The surface that the binder covers is largely helical, bordered by loops and strands, and rich in arginine and lysine, with a few aromatic side chains among them. It belongs to a DUF3489 domain-containing protein from Paracoccaceae, and the binder is a nanobody. All structures and binding outcomes here are computational estimates, and none has been measured.

Target sequence: MQDKTINNALLALRRQIDRDNLDGMDHVEALLSLRGVPIPRLSPARKPDVAGKGVMARMIIEALQAGHSTQSGVTAHVAARRPDLSEWDAYRRTSLCLARLKRSGRVVREGRAWRLANKGVIMA

Starting nanobody: QVKLEESGGGSVQTGGSLRLTCAASGRTSSIHLMGWFRQAPGKEREFVSGIYVEGGVTGYADSVKGRFTISRDNAKNTVDLQMNSLKPEDTAIYYCAAGLEDDDTDDDYGYTYWGQGTQVTVSS

Backbone model:
Amino acid sequence: MQDKTINNALLALRRQIDRDNLDGMDHVEALLSLRGVPIPRLSPARKPDVAGKGVMARMIIEALQAGHSTQSGVTAHVAARRPDLSEWDAYRRTSLCLARLKRSGRVVREGRAWRLANKGVIMA
Amino acid sequence: QVKLEESGGGSVQTGGSLRLTCAASGRTSSIHLMGWFRQAPGKEREFVSGIYVEGGVTGYADSVKGRFTISRDNAKNTVDLQMNSLKPEDTAIYYCAAGLEDDDTDDDYGYTYWGQGTQVTVSS
């Protein structure tokens, strides 16, 4: 548990350094290497944020609203709107975006099913 | 926790074949993605192939497409990489990696656990 937590923190910092063009990449990679953590390829990411137009999140939310609940069904909804993506890339981008939406509280996961977050809080 | 153990590495001549196997143990029911990466001396680790448990969607790096085949045995929680028509450029340490569906600790939702690596050497 502790090793996984430390390794994940270093990997997250590495990603942040790349994304935000910060100093320290060599040091973080050295620490990962000393810990025996394989260093994944950084995506050629220049996606400064996900708030722009054509956002993957909107397509995924639309798919969930339409009643899709599996990653395969959500991916098919995305692929229909992004025919330029391979099946693998559409599936992978959908998986990553679902994780981000879960972290922000906009979707929940129940087993392998995805749903929009419950609005079950009773409001005045 | 998930443990990954690679096997099947070794030395072959150009044009030869090898089959790598990755066995997952521990809390394997949460695994939704498995894959292979490789790292040659002096190079960055690169994606080789991946497979999603849901839907069985597979992906390959361009450099191995048509020569390598990834497959998963659902009953045994193993993933195999069949490597045919091997070239000296395929010489590397090959790492098995797994991603968990309920692990939201970073933006790289794909791969959280890594094996120790297995050496593949392709001689001229």

Numbering is sequential along each chain, with no antibody scheme applied. At the start, the nanobody's Leu33, Phe47, Tyr52 and Val57 gather around target Trp88, while acidic residues in CDR3 reach target arginines. Each variant is made from, and compared with, the best design so far, called the template.

E101R, in CDR3, outperforms the starting design in silico. Binder Glu101 forms a salt bridge with target Arg109, whereas the arginine packs against that residue and brings its positive charge near both Arg109 and Arg112. Charge alone would argue against this edit. The pose shifts, however, and binder Glu54 comes to rest on target Arg112, so the new packing may outweigh the repulsion. E101R enters the template.

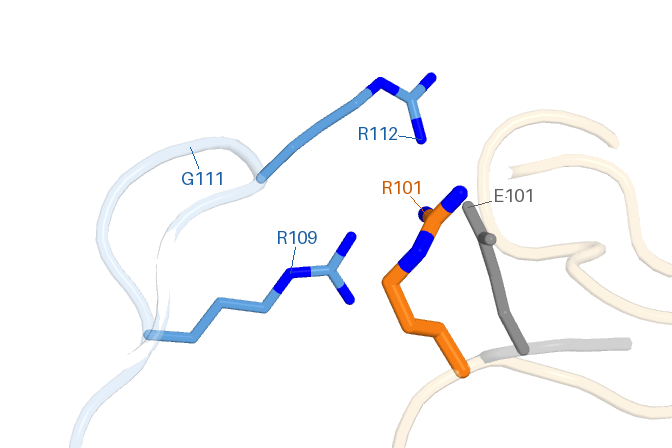
E101R beside target Arg109, Gly111 and Arg112, with the old side chain in gray, the new one in orange and target residues in blue. Each close-up shows one of several predicted models, with close polar atoms joined by dashes; a bond that most other predictions lack is treated as absent in the text.

G59S, in CDR2, scores far below the template. Binder Gly59 only grazes target Trp88, and with serine there the complex has no reliable pose. Glycine may leave room that a side chain would crowd, though no contacts are available to confirm this.

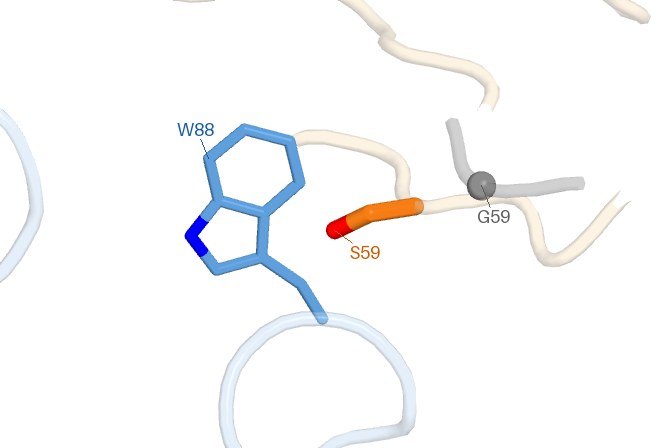
G59S with target Trp88.

With D108L in CDR3, predicted binding is essentially unchanged. Aspartate and leucine alike make only glancing contact with target Leu96, so the greasier side chain finds no real hydrophobic packing. A shift in pose takes binder Arg101 away from the charge of target Arg112, to no evident benefit. The template keeps Asp108.

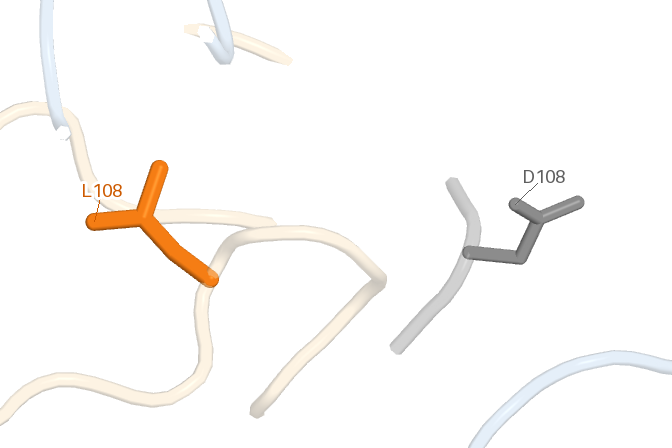
D108L, with the old binder laid onto the new pose and no target residue near enough to draw.

G55Y is expected to make a weaker binder. Gly55, in CDR2, lies at the fringe of target Tyr91, and the tyrosine variant cannot be placed on the target with confidence. A large ring may be more than this spot can hold, and the edit is dropped.

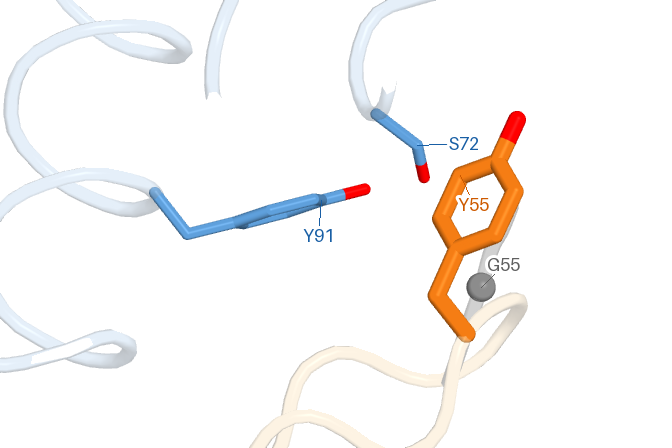
G55Y with target Ser72 and Tyr91.

G59A is predicted to destabilize the complex severely. As with serine, the glycine's faint contact with target Trp88 gives way to an uncertain pose. Alanine has no hydroxyl, so polarity is unlikely to be the shared problem. More probably, this position lacks room for even a methyl group or needs the backbone freedom of glycine.

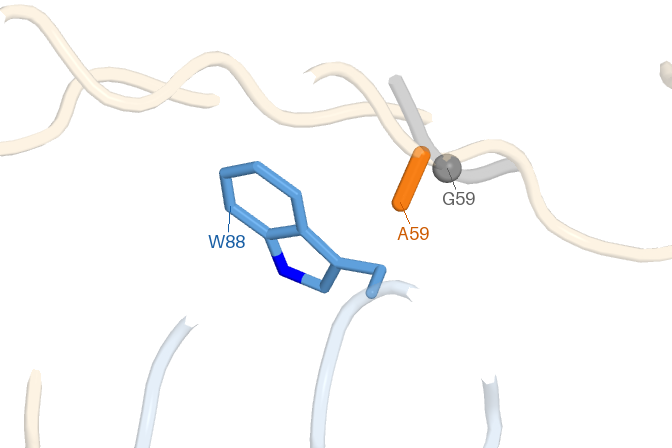
G59A with target Trp88.

G55A gives a better predicted binder. Where glycine hardly reaches target Tyr91, alanine packs against it. The pose adjusts, and binder Glu54 loses its backbone hydrogen bond to the same tyrosine. Taken with G55Y, this suggests a small space that suits a methyl group but not a ring. Ala55 joins Arg101 in the template.

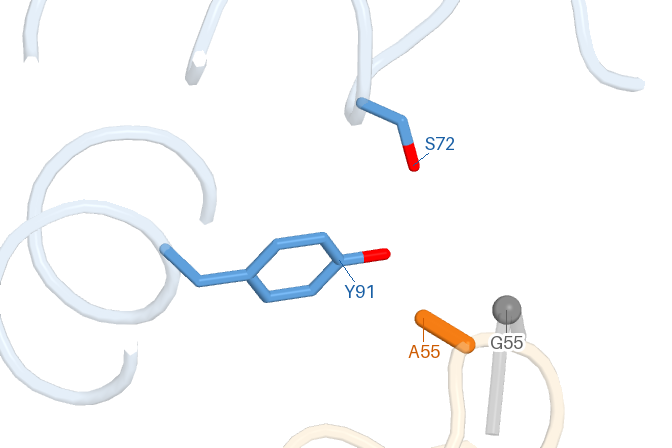
G55A with target Ser72 and Tyr91.

Y52F in CDR2 and Y109F in CDR3 together underperform the template in silico. Phe52 keeps the tyrosine's packing on target Trp88, Tyr91, Arg92 and Ser95, while binder residue 109 trades packing on Arg92 for a backbone hydrogen bond to it. In the shifted pose, binder Ala55 leaves Tyr91, Val57 leaves Glu87 and Arg101 leaves Arg109. These losses could explain the decline, but it cannot be assigned to either missing hydroxyl. Both tyrosines stay.

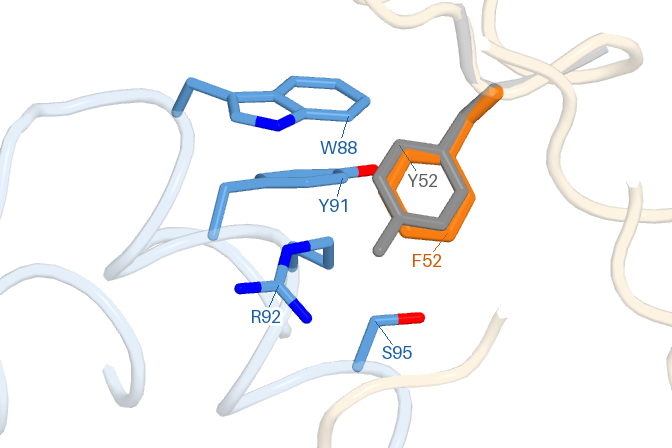
Y52F with target Trp88, Tyr91, Arg92 and Ser95, the old binder laid onto the new pose.

D102E, in CDR3, scores about level with the template. Binder Asp102 has a salt bridge to target Arg109, which the longer glutamate only brushes once the pose shifts. That pairing apparently adds little by itself. The edit is not kept.

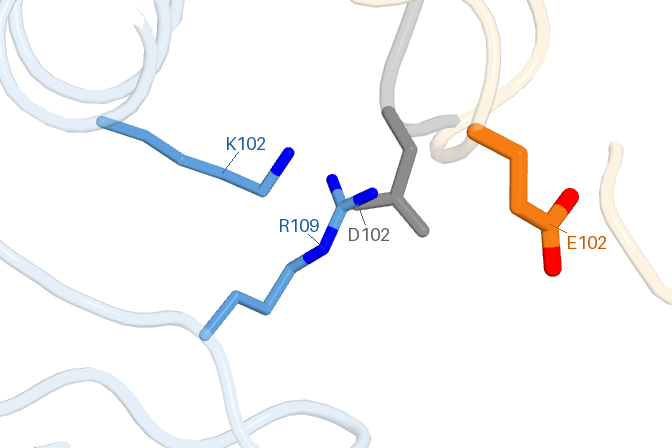
D102E with target Lys102 and Arg109.

The combination of E54D in CDR2 and Y111F in CDR3 is predicted to stabilize the complex. The shorter Asp54 retains the glutamate's salt bridge to target Arg112 and also packs against it. Binder Tyr111 only skims target Trp88 and Arg92, and phenylalanine makes no lasting contact. The pose moves so that the framework gains packing on a target loop, Glu44 on Arg41, and Arg45 and Tyr95 on Pro38. A closer fit at Arg112 and along this loop may account for the gain, though neither edit can be credited alone. Both are carried forward.

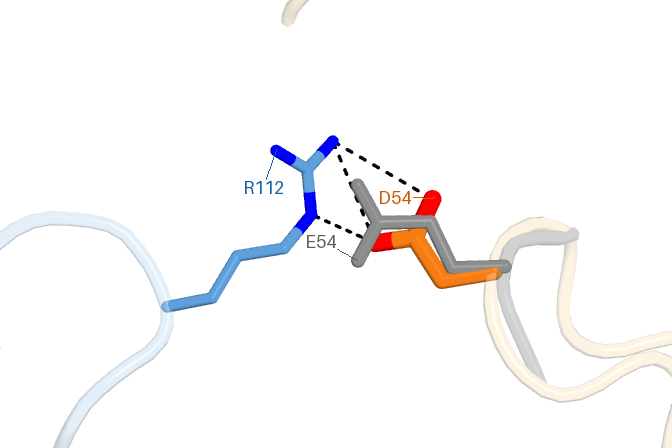
E54D with target Arg112, the old binder laid onto the new pose.

Y52V makes a much poorer predicted binder. The binder's tyrosine spans target Trp88, Tyr91, Arg92 and Ser95, but valine reaches only Trp88 and Tyr91. As the pose shifts, binder Phe111 finds Trp88, while Val57 loses Tyr91 and Glu44 and Arg45 come away from the target loop. A broad ring at position 52 seems to seat the nanobody on this helix in a way that a short branched side chain cannot. Tyr52 remains.

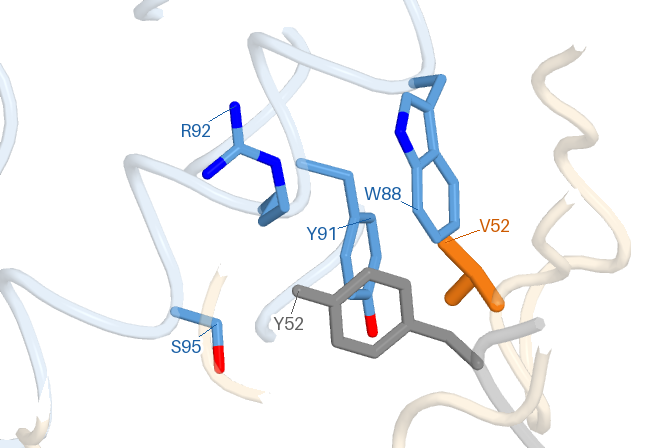
Y52V with target Trp88, Tyr91, Arg92 and Ser95.

D54N scores below the template. Asparagine is close to aspartate in size and shape but carries no charge. The salt bridge and packing with target Arg112 disappear, no steady contact replaces them, and the nanobody adopts a different pose. This points to the negative charge as the useful feature, and Asp54 is retained.

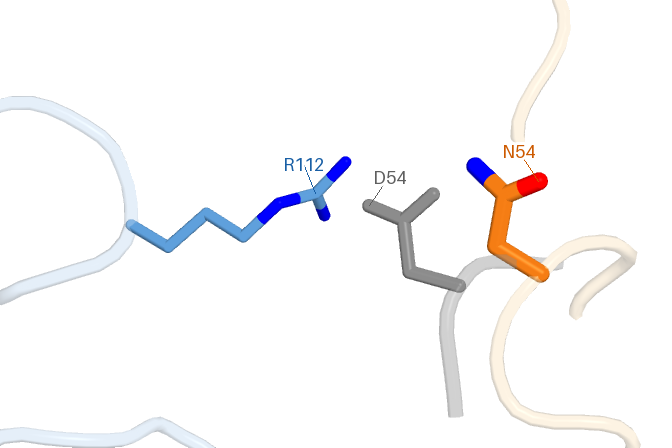
D54N with target Arg112.

Pairing Y52R with D108S is expected to give a far weaker binder. Of the tyrosine's partners, Arg52 keeps only target Tyr91, and Ser108 lacks the backbone hydrogen bond that Asp108 makes to target Arg92 in the current template. Binder His32 and Leu33 move onto Tyr91, but Ala55 leaves it, Arg45 leaves Pro38, and the bridge from Asp54 to Arg112 breaks. Losing the ring is a plausible cause, given Y52V, although the serine may contribute. Neither edit is adopted.

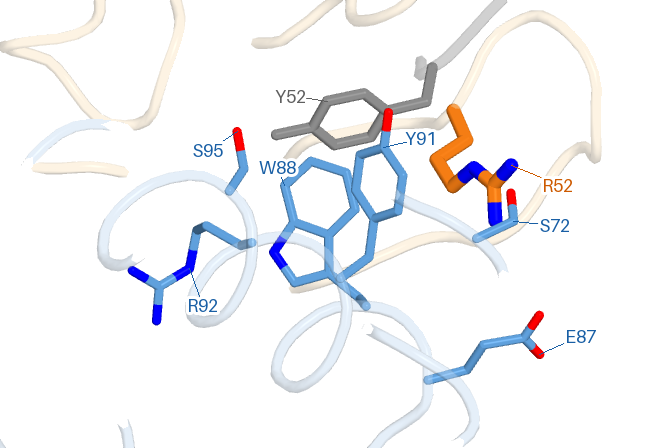
Y52R with target Ser72, Glu87, Trp88, Tyr91, Arg92 and Ser95.

D102P neither outperforms nor underperforms the template appreciably in silico. Binder Asp102, by now salt-bridged to target Lys102 and Arg109, becomes a proline that packs on Ala99 and Trp114 and makes a backbone hydrogen bond to Arg109. In the shifted pose, binder Asp103 hydrogen-bonds through backbone to target Lys102 and Asp107 pairs with Arg103, while framework packing on Pro38 and Arg41 is lost. Gains and losses appear to cancel, and the template is unchanged.

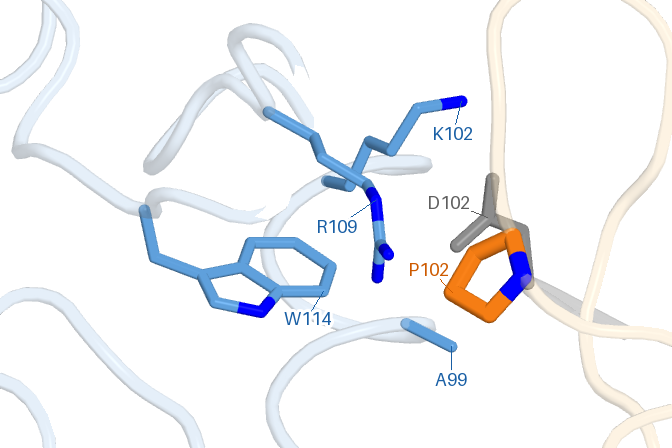
D102P with target Ala99, Lys102, Arg109 and Trp114, the old binder laid onto the new pose.

Y52H together with D106E in CDR3 scores far below the template. The smaller histidine ring packs on target Trp88 and Tyr91 and hydrogen-bonds to Ser95, but misses Arg92. Binder residue 106 switches its salt bridge from target Arg15 to Arg100. Binder His32, Leu33 and Tyr109 gain contacts with the helix as the pose moves, yet Asp54 loses its bridge to Arg112, and Glu44 and Arg45 leave the loop. Those losses echo Y52R with D108S, but either edit could be responsible, and both are discarded.

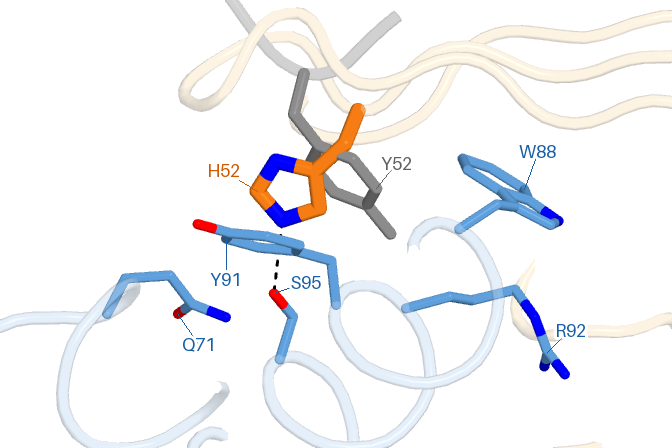
Y52H with target Gln71, Trp88, Tyr91, Arg92 and Ser95.

With G50D in CDR2, the design is a far poorer predicted binder. Binder Gly50 sits just within reach of target Trp88, and aspartate leaves no trustworthy pose. The added bulk, or a charge pressed against the indole ring, may be the reason. The glycine stays.

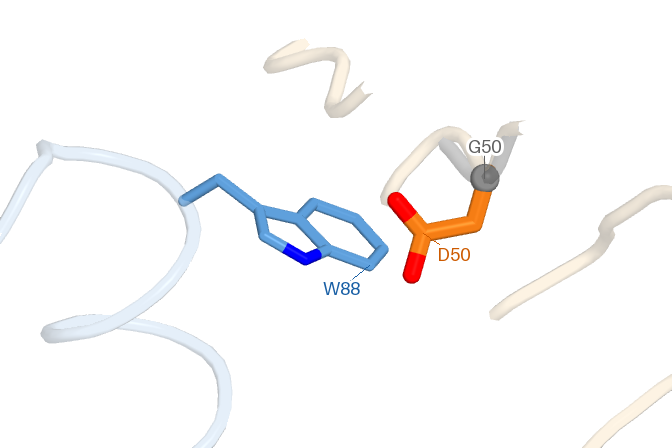
G50D with target Trp88, the variant laid onto the earlier design's pose.

G50R combined with Y113E in CDR3 underperforms by a wide margin in silico. In the template, Gly50 borders target Trp88 and Tyr113 packs on target Lys4, but the variant's placement is too uncertain to show what the new residues do. Crowding at position 50 would fit both this result and G50D, though the effect of Y113E cannot be separated. Neither edit is kept.

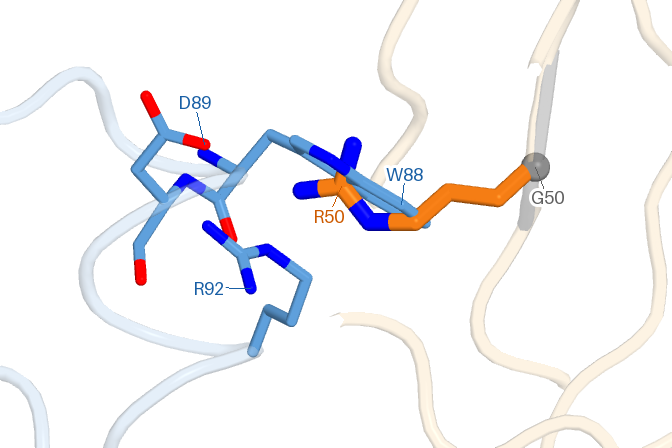
G50R with target Trp88, Asp89 and Arg92, the variant laid onto the earlier design's pose.

The best design overall carries E54D, G55A, E101R and Y111F. It is expected to be a much stronger binder than the starting nanobody, although its modelled interface is only moderately confident.

Final nanobody: QVKLEESGGGSVQTGGSLRLTCAASGRTSSIHLMGWFRQAPGKEREFVSGIYVDAGVTGYADSVKGRFTISRDNAKNTVDLQMNSLKPEDTAIYYCAAGLRDDDTDDDYGFTYWGQGTQVTVSS

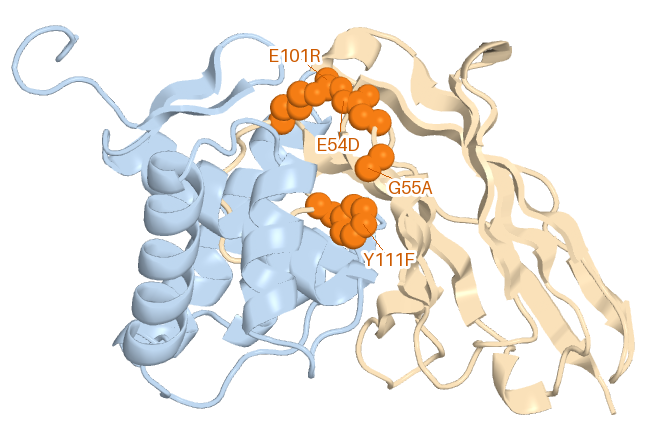
The whole final complex, with the target in pale blue, the binder in pale orange and the side chains that differ from the start as orange spheres.

On this target, the predictions favor a close, mostly nonpolar fit around Trp88 and Tyr91. Binder Tyr52 supplies a broad aromatic ring, supported by Leu33, Phe47 and Val57, and a small alanine at 55 rests on Tyr91. Every variant that replaces Tyr52 scores lower, though only valine is tried alone. Beside Trp88, the favored residue at binder positions 50 and 59 is glycine.

Around this core, the predictions favor an acid at binder position 54 facing target Arg112, and the best design also lays its framework against target Pro38 and Arg41. Its CDR3 aspartates pair with target Arg15, Lys102, Arg103 and Arg109, but charge matching is an incomplete guide: arginine is preferred to glutamate at binder position 101, position 102 tolerates glutamate or proline, and 108 tolerates leucine. The changes to avoid are side chains at 50 or 59, a bulky ring at 55, removal of the ring at 52 and loss of the charge at 54.